The target is a flavodoxin-like protein from Salisediminibacterium, possibly one domain of a longer chain. Its binding site combines a cluster of loops with a largely hydrophobic helix face, and the binder is a 68-residue, three-helix minibinder.

Target sequence: MKTAVIYCSKHGTAHKTAVYISNAIPDSELIELSTSKKTDFRHYDRVILGASVHMGQINRRMKALIQHHESLLLEKRIGLFLCCMHEDMEAQLQFENAFPESLREHASAIVLPGGELIFSKMNMFEKMIVRRVTGSGDDQSTLNYQALDTFIQAMKSEAYQR

Starting binder: QFSPTLYEYLDYFLYQARRIRDPRGRERLFRLVEEAIEEAGEEAGISREEVRFLLRRFRAGRRVVRRQ

In silico complex, binder last:
């Protein structure tokens, strides 16, 4: 089974999550949308789409991919993940805003694995902003690797059993 | 271009603002973030255009929060 793990943002939580998923799924291809020249996904049987929320929106390239390829994606085994620091109903609301209902209802598995706020990955200007707002510079992580493992197992088991 | 991590922080600040029931408290948090962007930009010598771009991005999210 040919798998694509597609995400946007080369150096963020979505990247870290996509790598974790790809490492656990044999014969998977990791595709970062901001640097990829390829947009033909017809040869994948399974597609995992993931993003982080940035100011209430997912990346425009991910939105465009979904809008332009919706019928093709609905023919595939789909997994969805959304990284955010939001909890409970707020996280669910962000997920519903990020992915259209047709894709959400079609998906074989979804996960809201949490997120990270990694102060040390920012440049000096960016750090100054965050420190002025928060008064600190500590990294934070709410990533739930057990939820990710459950999602990965759900994405793998049906394909190999059948 | 600003890091994805900065945008994740800004989204987190907007999320925190949504949880403040008092509109005056929400506005204080918005002001704190916007002032931090402006003051850090001046201190770090970042161009006015880059500061304005970042402020526009944050203010778009602020408008969404205010409609609630």
């Amino acid at each position: 089974m040919k798998t694509a793990v597609i995400y946007c943002s080369k150096h963020g939580t979505a990247h870290k999550t996509a790598v974790y998923i790809s490492n656990a799924i044999p014969d998977s291809e990791l595709i970062e949308l901001s640097t990829s020249k390829k947009t033909d996904f017809r040869h994948y049987d399974r597609v995992i789409l993931g993003a982080s929320v940035h100011m209430g929106q997912i990346n425009r390239r991910m939105k465009a991919l979904i809008q332009h390829h919706e019928s093709l994606l609905l023919e595939k085994r789909i997994g969805l993940f959304l990284c955010c620091m939001h909890e409970d109903m707020e996280a669910q609301l962000q997920f519903e805003n990020a992915f259209p209902e047709s894709l959400r209802e079609h998906a074989s598995a979804i996960v809201l694995p949490g997120g990270e706020l990694i102060f040390s990955k920012m440049n000096m200007f960016e750090k100054m902003i965050v420190r002025r707002v928060t008064g600190s510079g500590d990294d934070q992580s709410t990533l739930n690797y057990q939820a990710l493992d459950t999602f990965i197992q759900a994405m793998k088991s049906e394909a190999y059993q059948r | 271009q600003f890091s994805p991590t900065l945008y994740e922080y800004l989204d987190y600040f907007l999320y925190q603002a949504r949880r403040i029931r008092d509109p005056r408290g929400r506005e204080r948090l918005f002001r704190l973030v916007e002032e931090a962007i402006e003051e850090a930009g001046e201190e770090a010598g970042i161009s006015r255009e880059e500061v304005r771009f970042l402020l526009r991005r944050f203010r778009a999210g602020r408008r969404v929060v205010r409609r609630q």

Binder helix 1 lies across the target loops bearing M55, H86 and L117, while helix 2 follows the target helix from F125 to V133. All structures and binding changes here are computed by a model, not measured. Each round is compared with the reference, the best design so far, beginning with the starting binder.

## Round 1: Y15S

Y15S lowers predicted affinity. The helix 1 tyrosine rests against target H86 and E90, whereas serine hydrogen-bonds to H86 but cannot reach E90. Farther away, binder T5 leaves target I118 and binder Y9 loses its hydrogen bond to target L117, so the cost may not be purely local.

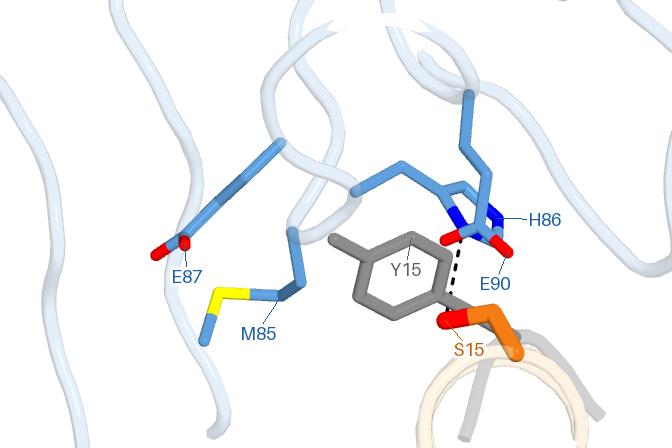
Y15S beside target H86 and E90, with the old side chain gray, the new one orange and target residues blue. The close-ups each come from a single predicted structure, whose polar contacts are dashed; some don't hold up in repeat predictions, and the text doesn't count them.

## Round 2: Y9F+L14F+E39R

Y9F+L14F+E39R is a predicted loss. Without its hydroxyl, binder position 9 cannot hydrogen-bond to the target backbone at L117 and F119. Position 14 still touches target M55, while R39 replaces a salt bridge to target R132 with a like-charge pairing. Either polar change could be responsible.

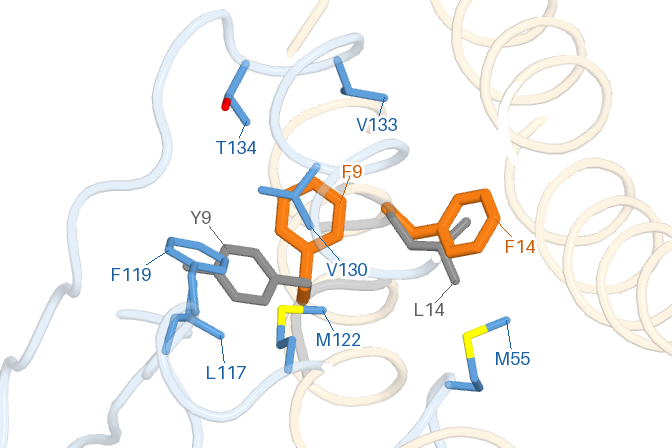
Y9F and L14F with target M55, L117 and F119.

## Round 3: P4E+Y9I+Y12W

P4E+Y9I+Y12W is predicted to bind more tightly and becomes the reference. Where proline only grazed the target, E4 hydrogen-bonds to target H54 and N59. I9 gives up tyrosine's hydrogen bonds but fits among target L117, M122, E126 and V130. The larger W12 keeps target M85 and L117 and extends to T134 and Q140. Better nonpolar fit may contribute, though no substitution can be credited alone.

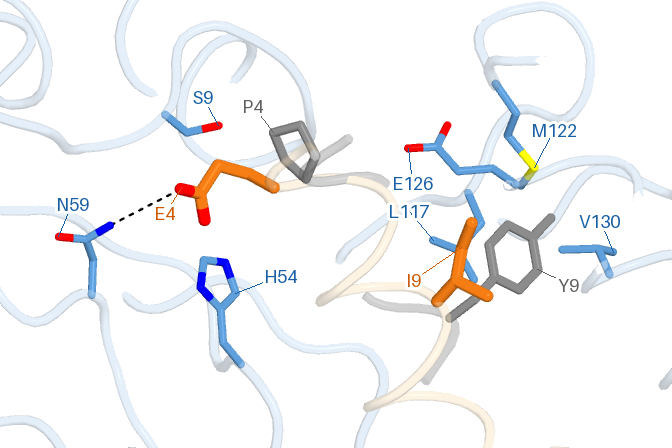
Y9I and P4E with target H54, N59, L117, M122 and V130.

## Round 4: Y7W+E43R

Y7W+E43R leaves predicted affinity about the same and is not kept. Tryptophan covers target H54 and M55 as tyrosine did. R43 stays against target M128 but loses the salt bridge to R132; binder E35 forms one instead, perhaps compensating.

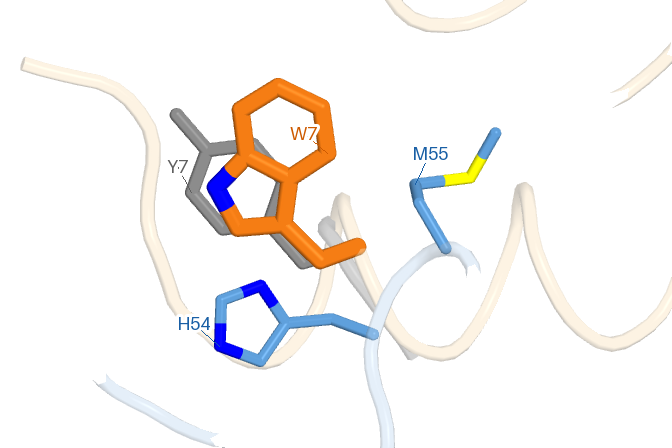
Y7W beside target H54 and M55.

## Round 5: T5N+A40W

T5N+A40W is computed to be strongly unfavorable. Binder position 5 trades contact with target E126 for a hydrogen bond to the K121 backbone. W40 meets the same target residues as alanine, F125 and M128, while binder F2 loses hold of F125. Crowding between the helices is plausible, but asparagine may share the blame.

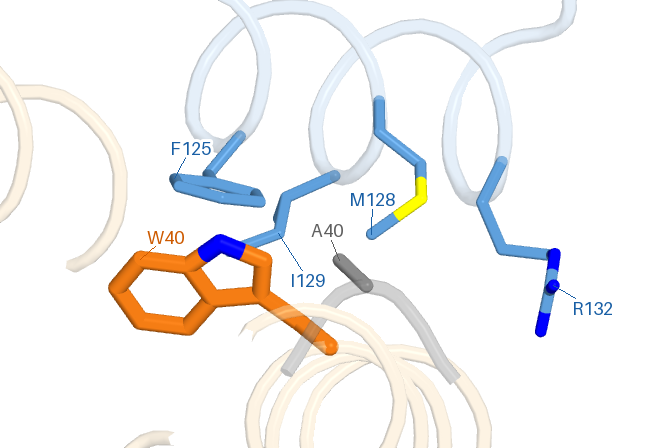
A40W facing target F125, M128, I129 and R132.

## Round 6: I9N+L14S+Y15L

I9N+L14S+Y15L gives a large predicted loss. No reliable bound arrangement emerges, so only the old contacts can guide us. Binder I9 sits among target L117, M122 and V130, L14 touches target M55, and Y15 hydrogen-bonds to target E87. Making two hydrophobic contacts polar while removing that bond probably takes away too much.

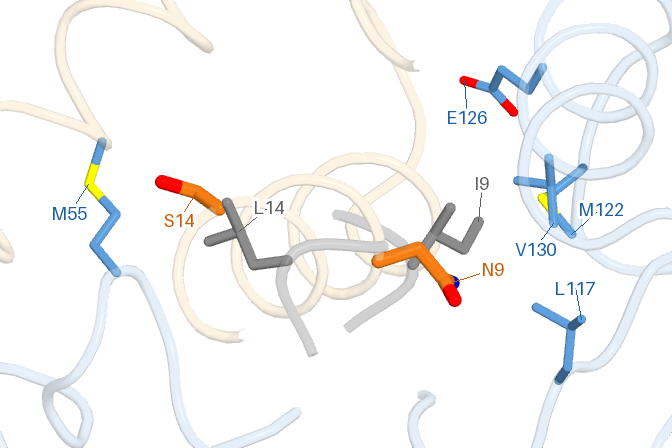
I9N and L14S with target M55, L117, M122 and V130.

## Round 7: V33E

V33E is level with the reference by the score and is not carried forward. Glutamate still leans on target V133, presumably through the nonpolar stem of its side chain. Contacts gained and lost elsewhere appear to balance.

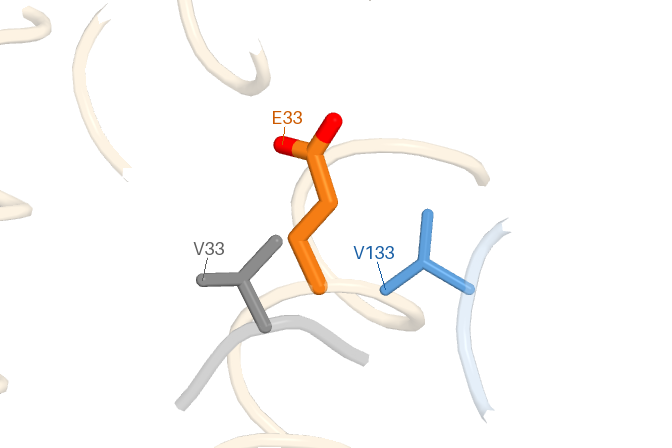
V33E next to target V133.

## Round 8: L32F

With L32F, predicted affinity is much lower. The helix 2 phenylalanine keeps target V133 and adds R132, yet helix 1 loses hydrogen bonds to target H54 and E87 and a contact with V130. The rigid ring may shift the whole binder, although the local contacts do not explain so large a drop.

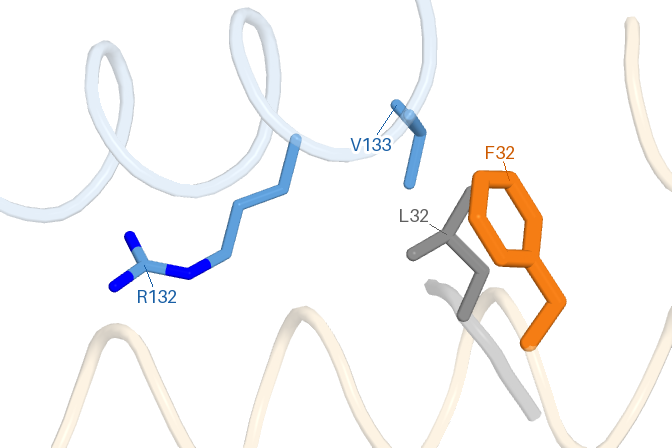
L32F against target R132 and V133.

## Round 9: D11N

D11N is inferior by the score. The binder's aspartate nestles among target V53, M55 and H86, hydrogen-bonding to the M55 backbone and to H86. Asparagine bonds to the V53 and M55 backbones but loses H86. As the two are similar in size, the carboxylate's pairing with histidine probably matters.

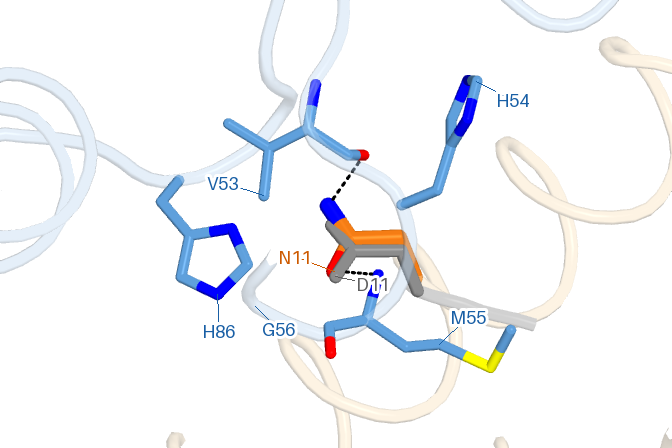
D11N among target V53, M55 and H86.

## Round 10: E4L+E39I+R57N

E4L+E39I+R57N is predicted to bind more weakly. All three positions keep their packing partners, but L4 cannot hydrogen-bond to target H54 and N59, and I39 cannot form a salt bridge with target R132. N57 remains on target M55. Lost polar interactions are a likely cause, with each substitution's share unknown.

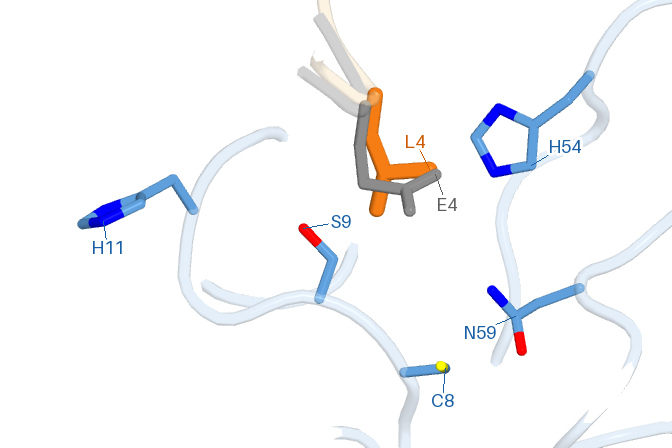
E4L near target S9, H54 and N59.

## Round 11: V33N+G41V

V33N+G41V is far inferior by the score, and the model cannot place the binder with confidence. In the reference, binder V33 touches target V133, and G41 only brushes target F125. Since position 33 tolerates glutamate, polarity alone is a poor explanation. Valine may crowd position 41, or asparagine may destabilize helix 2.

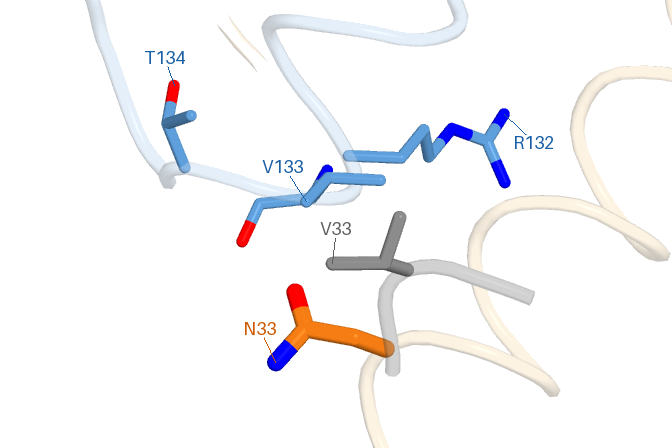
V33N with target R132, V133 and T134.

## Round 12: I37V+A44R

I37V+A44R is computed to be roughly neutral, so the reference stands. V37 contacts target I129, and the long R44 reaches beyond target F125 to M124 and M128. Target R132 swaps its salt bridge from binder E43 to E35. Touching more residues brings no evident benefit here.

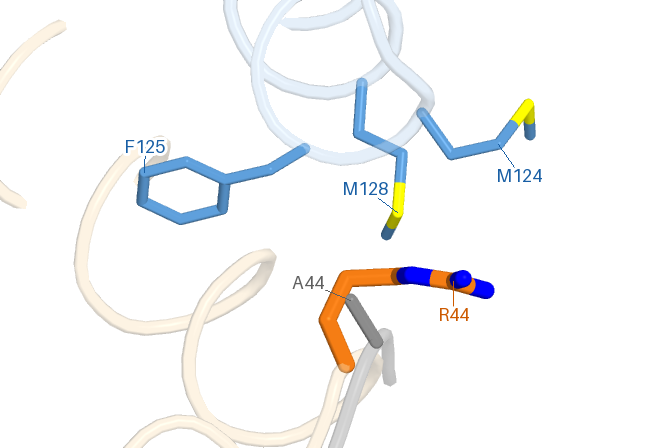
A44R beside target M124, F125 and M128.

## Round 13: F13V+R67Y

A large predicted loss follows F13V+R67Y. Binder F13 spans target V130, V133 and T134, whereas valine reaches only V133. Position 67, in the binder's tail, has little target contact before or after. The missing aromatic ring is therefore the likelier cause, though it is not tested alone.

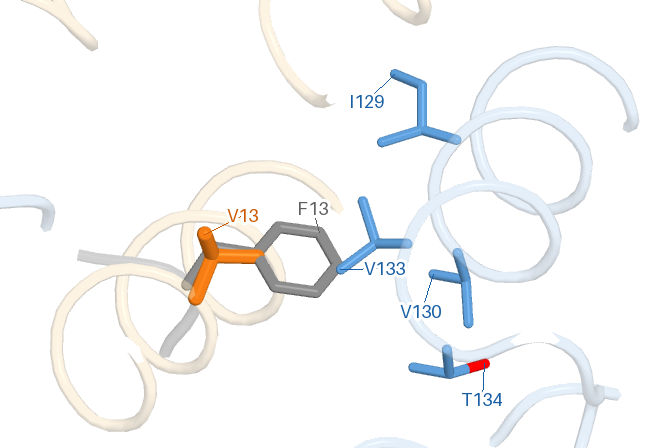
F13V facing target V130, V133 and T134.

## Round 14: Y15S

Y15S, tried on the current reference, raises predicted affinity and is carried forward. Serine keeps target H86 and releases E87 and E90, while binder R18 settles against E90 and binder F13 shifts from target T134 to I129.

The same substitution was a predicted loss in round 1, so its effect depends on P4E+Y9I+Y12W. One possibility is that the binder T5 and Y9 interactions it disturbed then are no longer there to lose.

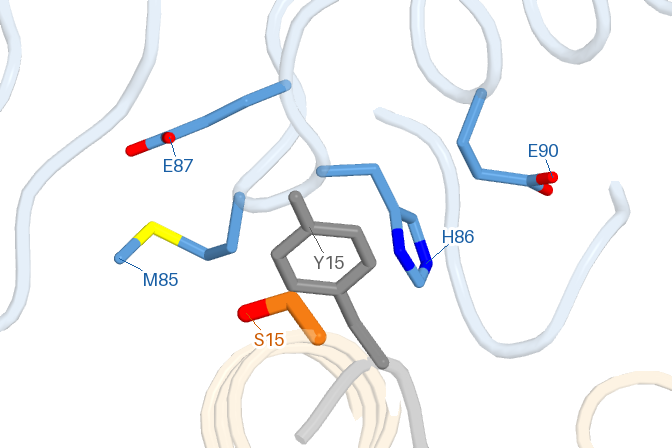
Y15S with target H86, E87 and E90.

## Round 15: E39V

E39V makes no clear difference to predicted affinity and is set aside. Valine still lies against target R132, but the salt bridges from binder E39 and E43 both disappear. They seem to contribute little, as is common for ion pairs exposed to water.

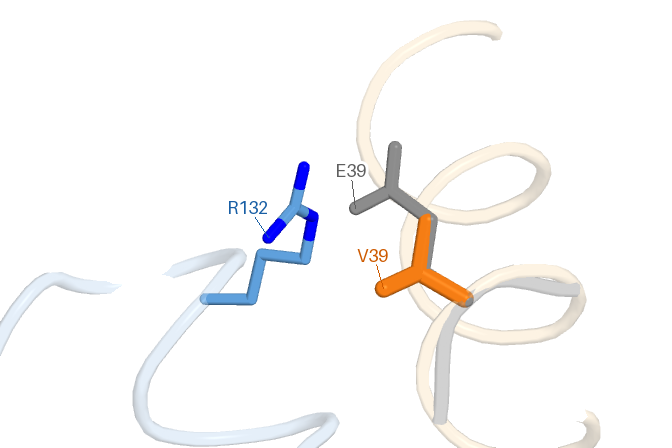
E39V beside target R132.

## Round 16: Y7A

Y7A is computed to be unfavorable. The binder's tyrosine covers target H54 and M55, while alanine reaches only H54. Together with the tryptophan tolerated in round 4, this suggests that the position needs enough bulk to span both.

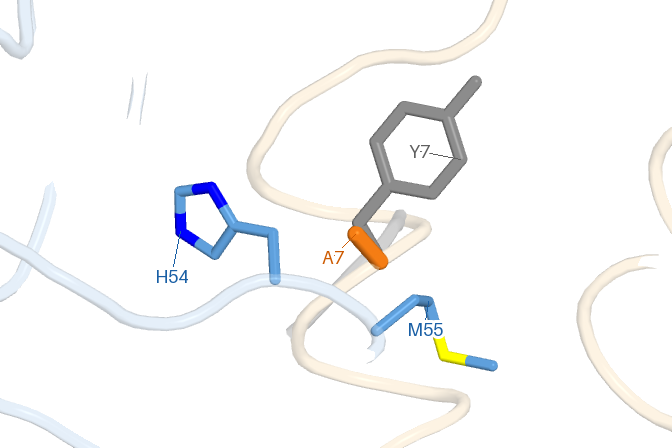
Y7A next to target H54 and M55.

## Round 17: T5I+L32K

T5I+L32K is a predicted gain and becomes the reference. I5 keeps target E126 and adds H11 and K121. K32 preserves contact with target V133 and hydrogen-bonds to its backbone, which neither leucine nor phenylalanine side chains can do. Binder E8 also gains hydrogen bonds to target T13. Either substitution, or both, may be responsible.

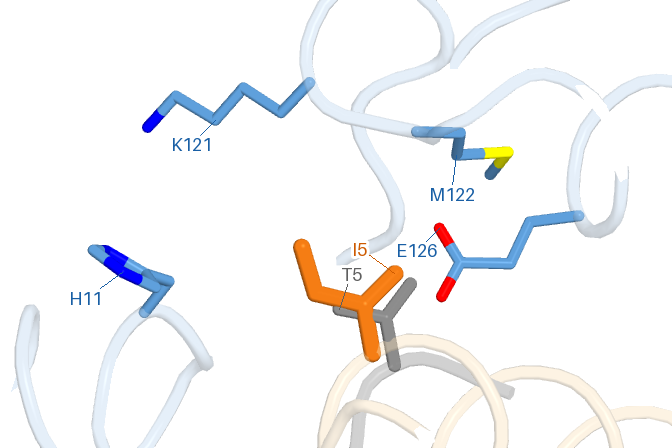
T5I among target H11, K121 and E126.

## Round 18: E8R+L10Q+F13A

E8R+L10Q+F13A is predicted to bind far more weakly, with no dependable structure for the complex. It reverses the charge of a glutamate bonded to target T13 and S52, makes a contact with target M55 polar, and removes the ring lying on target V133 and T134. Any of these could be costly.

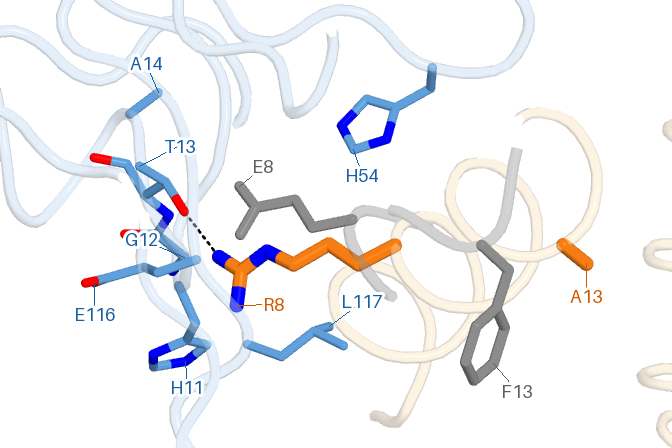
E8R and F13A with target G12, T13, H54 and L117.

## Round 19: R57Y

Predicted affinity is lower with R57Y. From binder helix 3, arginine touches target M55 and hydrogen-bonds to the H54 backbone. Tyrosine contacts both but loses that bond, and binder E8 loses its bond to target S52. The ring apparently cannot make up for them.

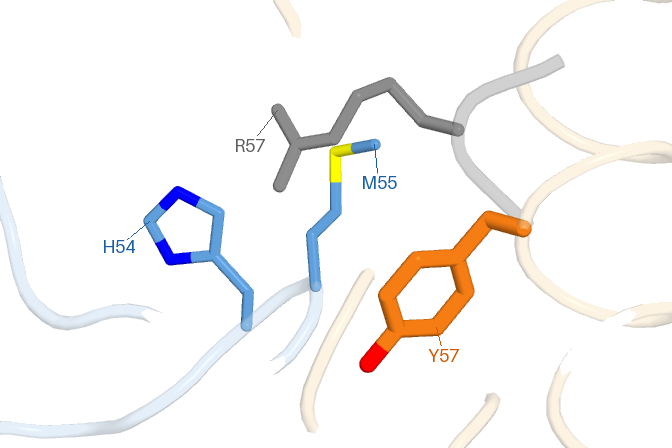
R57Y beside target H54 and M55.

## What this target wants

The best design is the reference from round 17. It carries P4E+T5I+Y9I+Y12W+Y15S+L32K, has a confidently predicted interface and is far superior to the start by the score.

Final binder: QFSEILYEILDWFLSQARRIRDPRGRERLFRKVEEAIEEAGEEAGISREEVRFLLRRFRAGRRVVRRQ

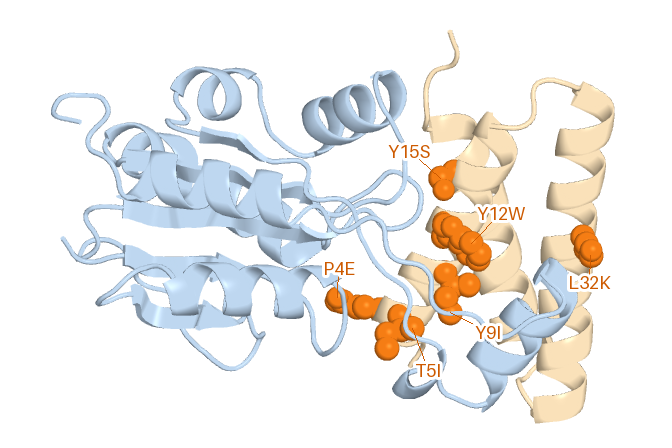
The final complex, with the target pale blue, the binder pale orange and side chains that differ from the start as orange spheres.

The predictions favor a hydrophobic face on binder helix 1: isoleucines at 5 and 9, an aromatic at 7 over target H54 and M55, tryptophan at 12 toward target M85 and L117, and phenylalanine at 13 on target V133. Leucines at 10 and 14 complete the cover of target M55. Much of this evidence comes from combined substitutions.

They also favor specific polar partners: binder E4 near target S9 and H54, E8 at target T13 and S52, D11 at target H86, and long, basic hydrogen-bond donors at 32 and 57 for the target backbone. Serine suits position 15 only in the revised helix 1. Binder positions 37, 39, 43 and 44 are more forgiving.

The predictions argue against shrinking the aromatics at 7 and 13, neutralizing D11, or placing rings at 32 and 57. With less certainty, they also disfavor bulk at 40 and 41, a positive charge at 8, and polar residues at 9, 10 and 14.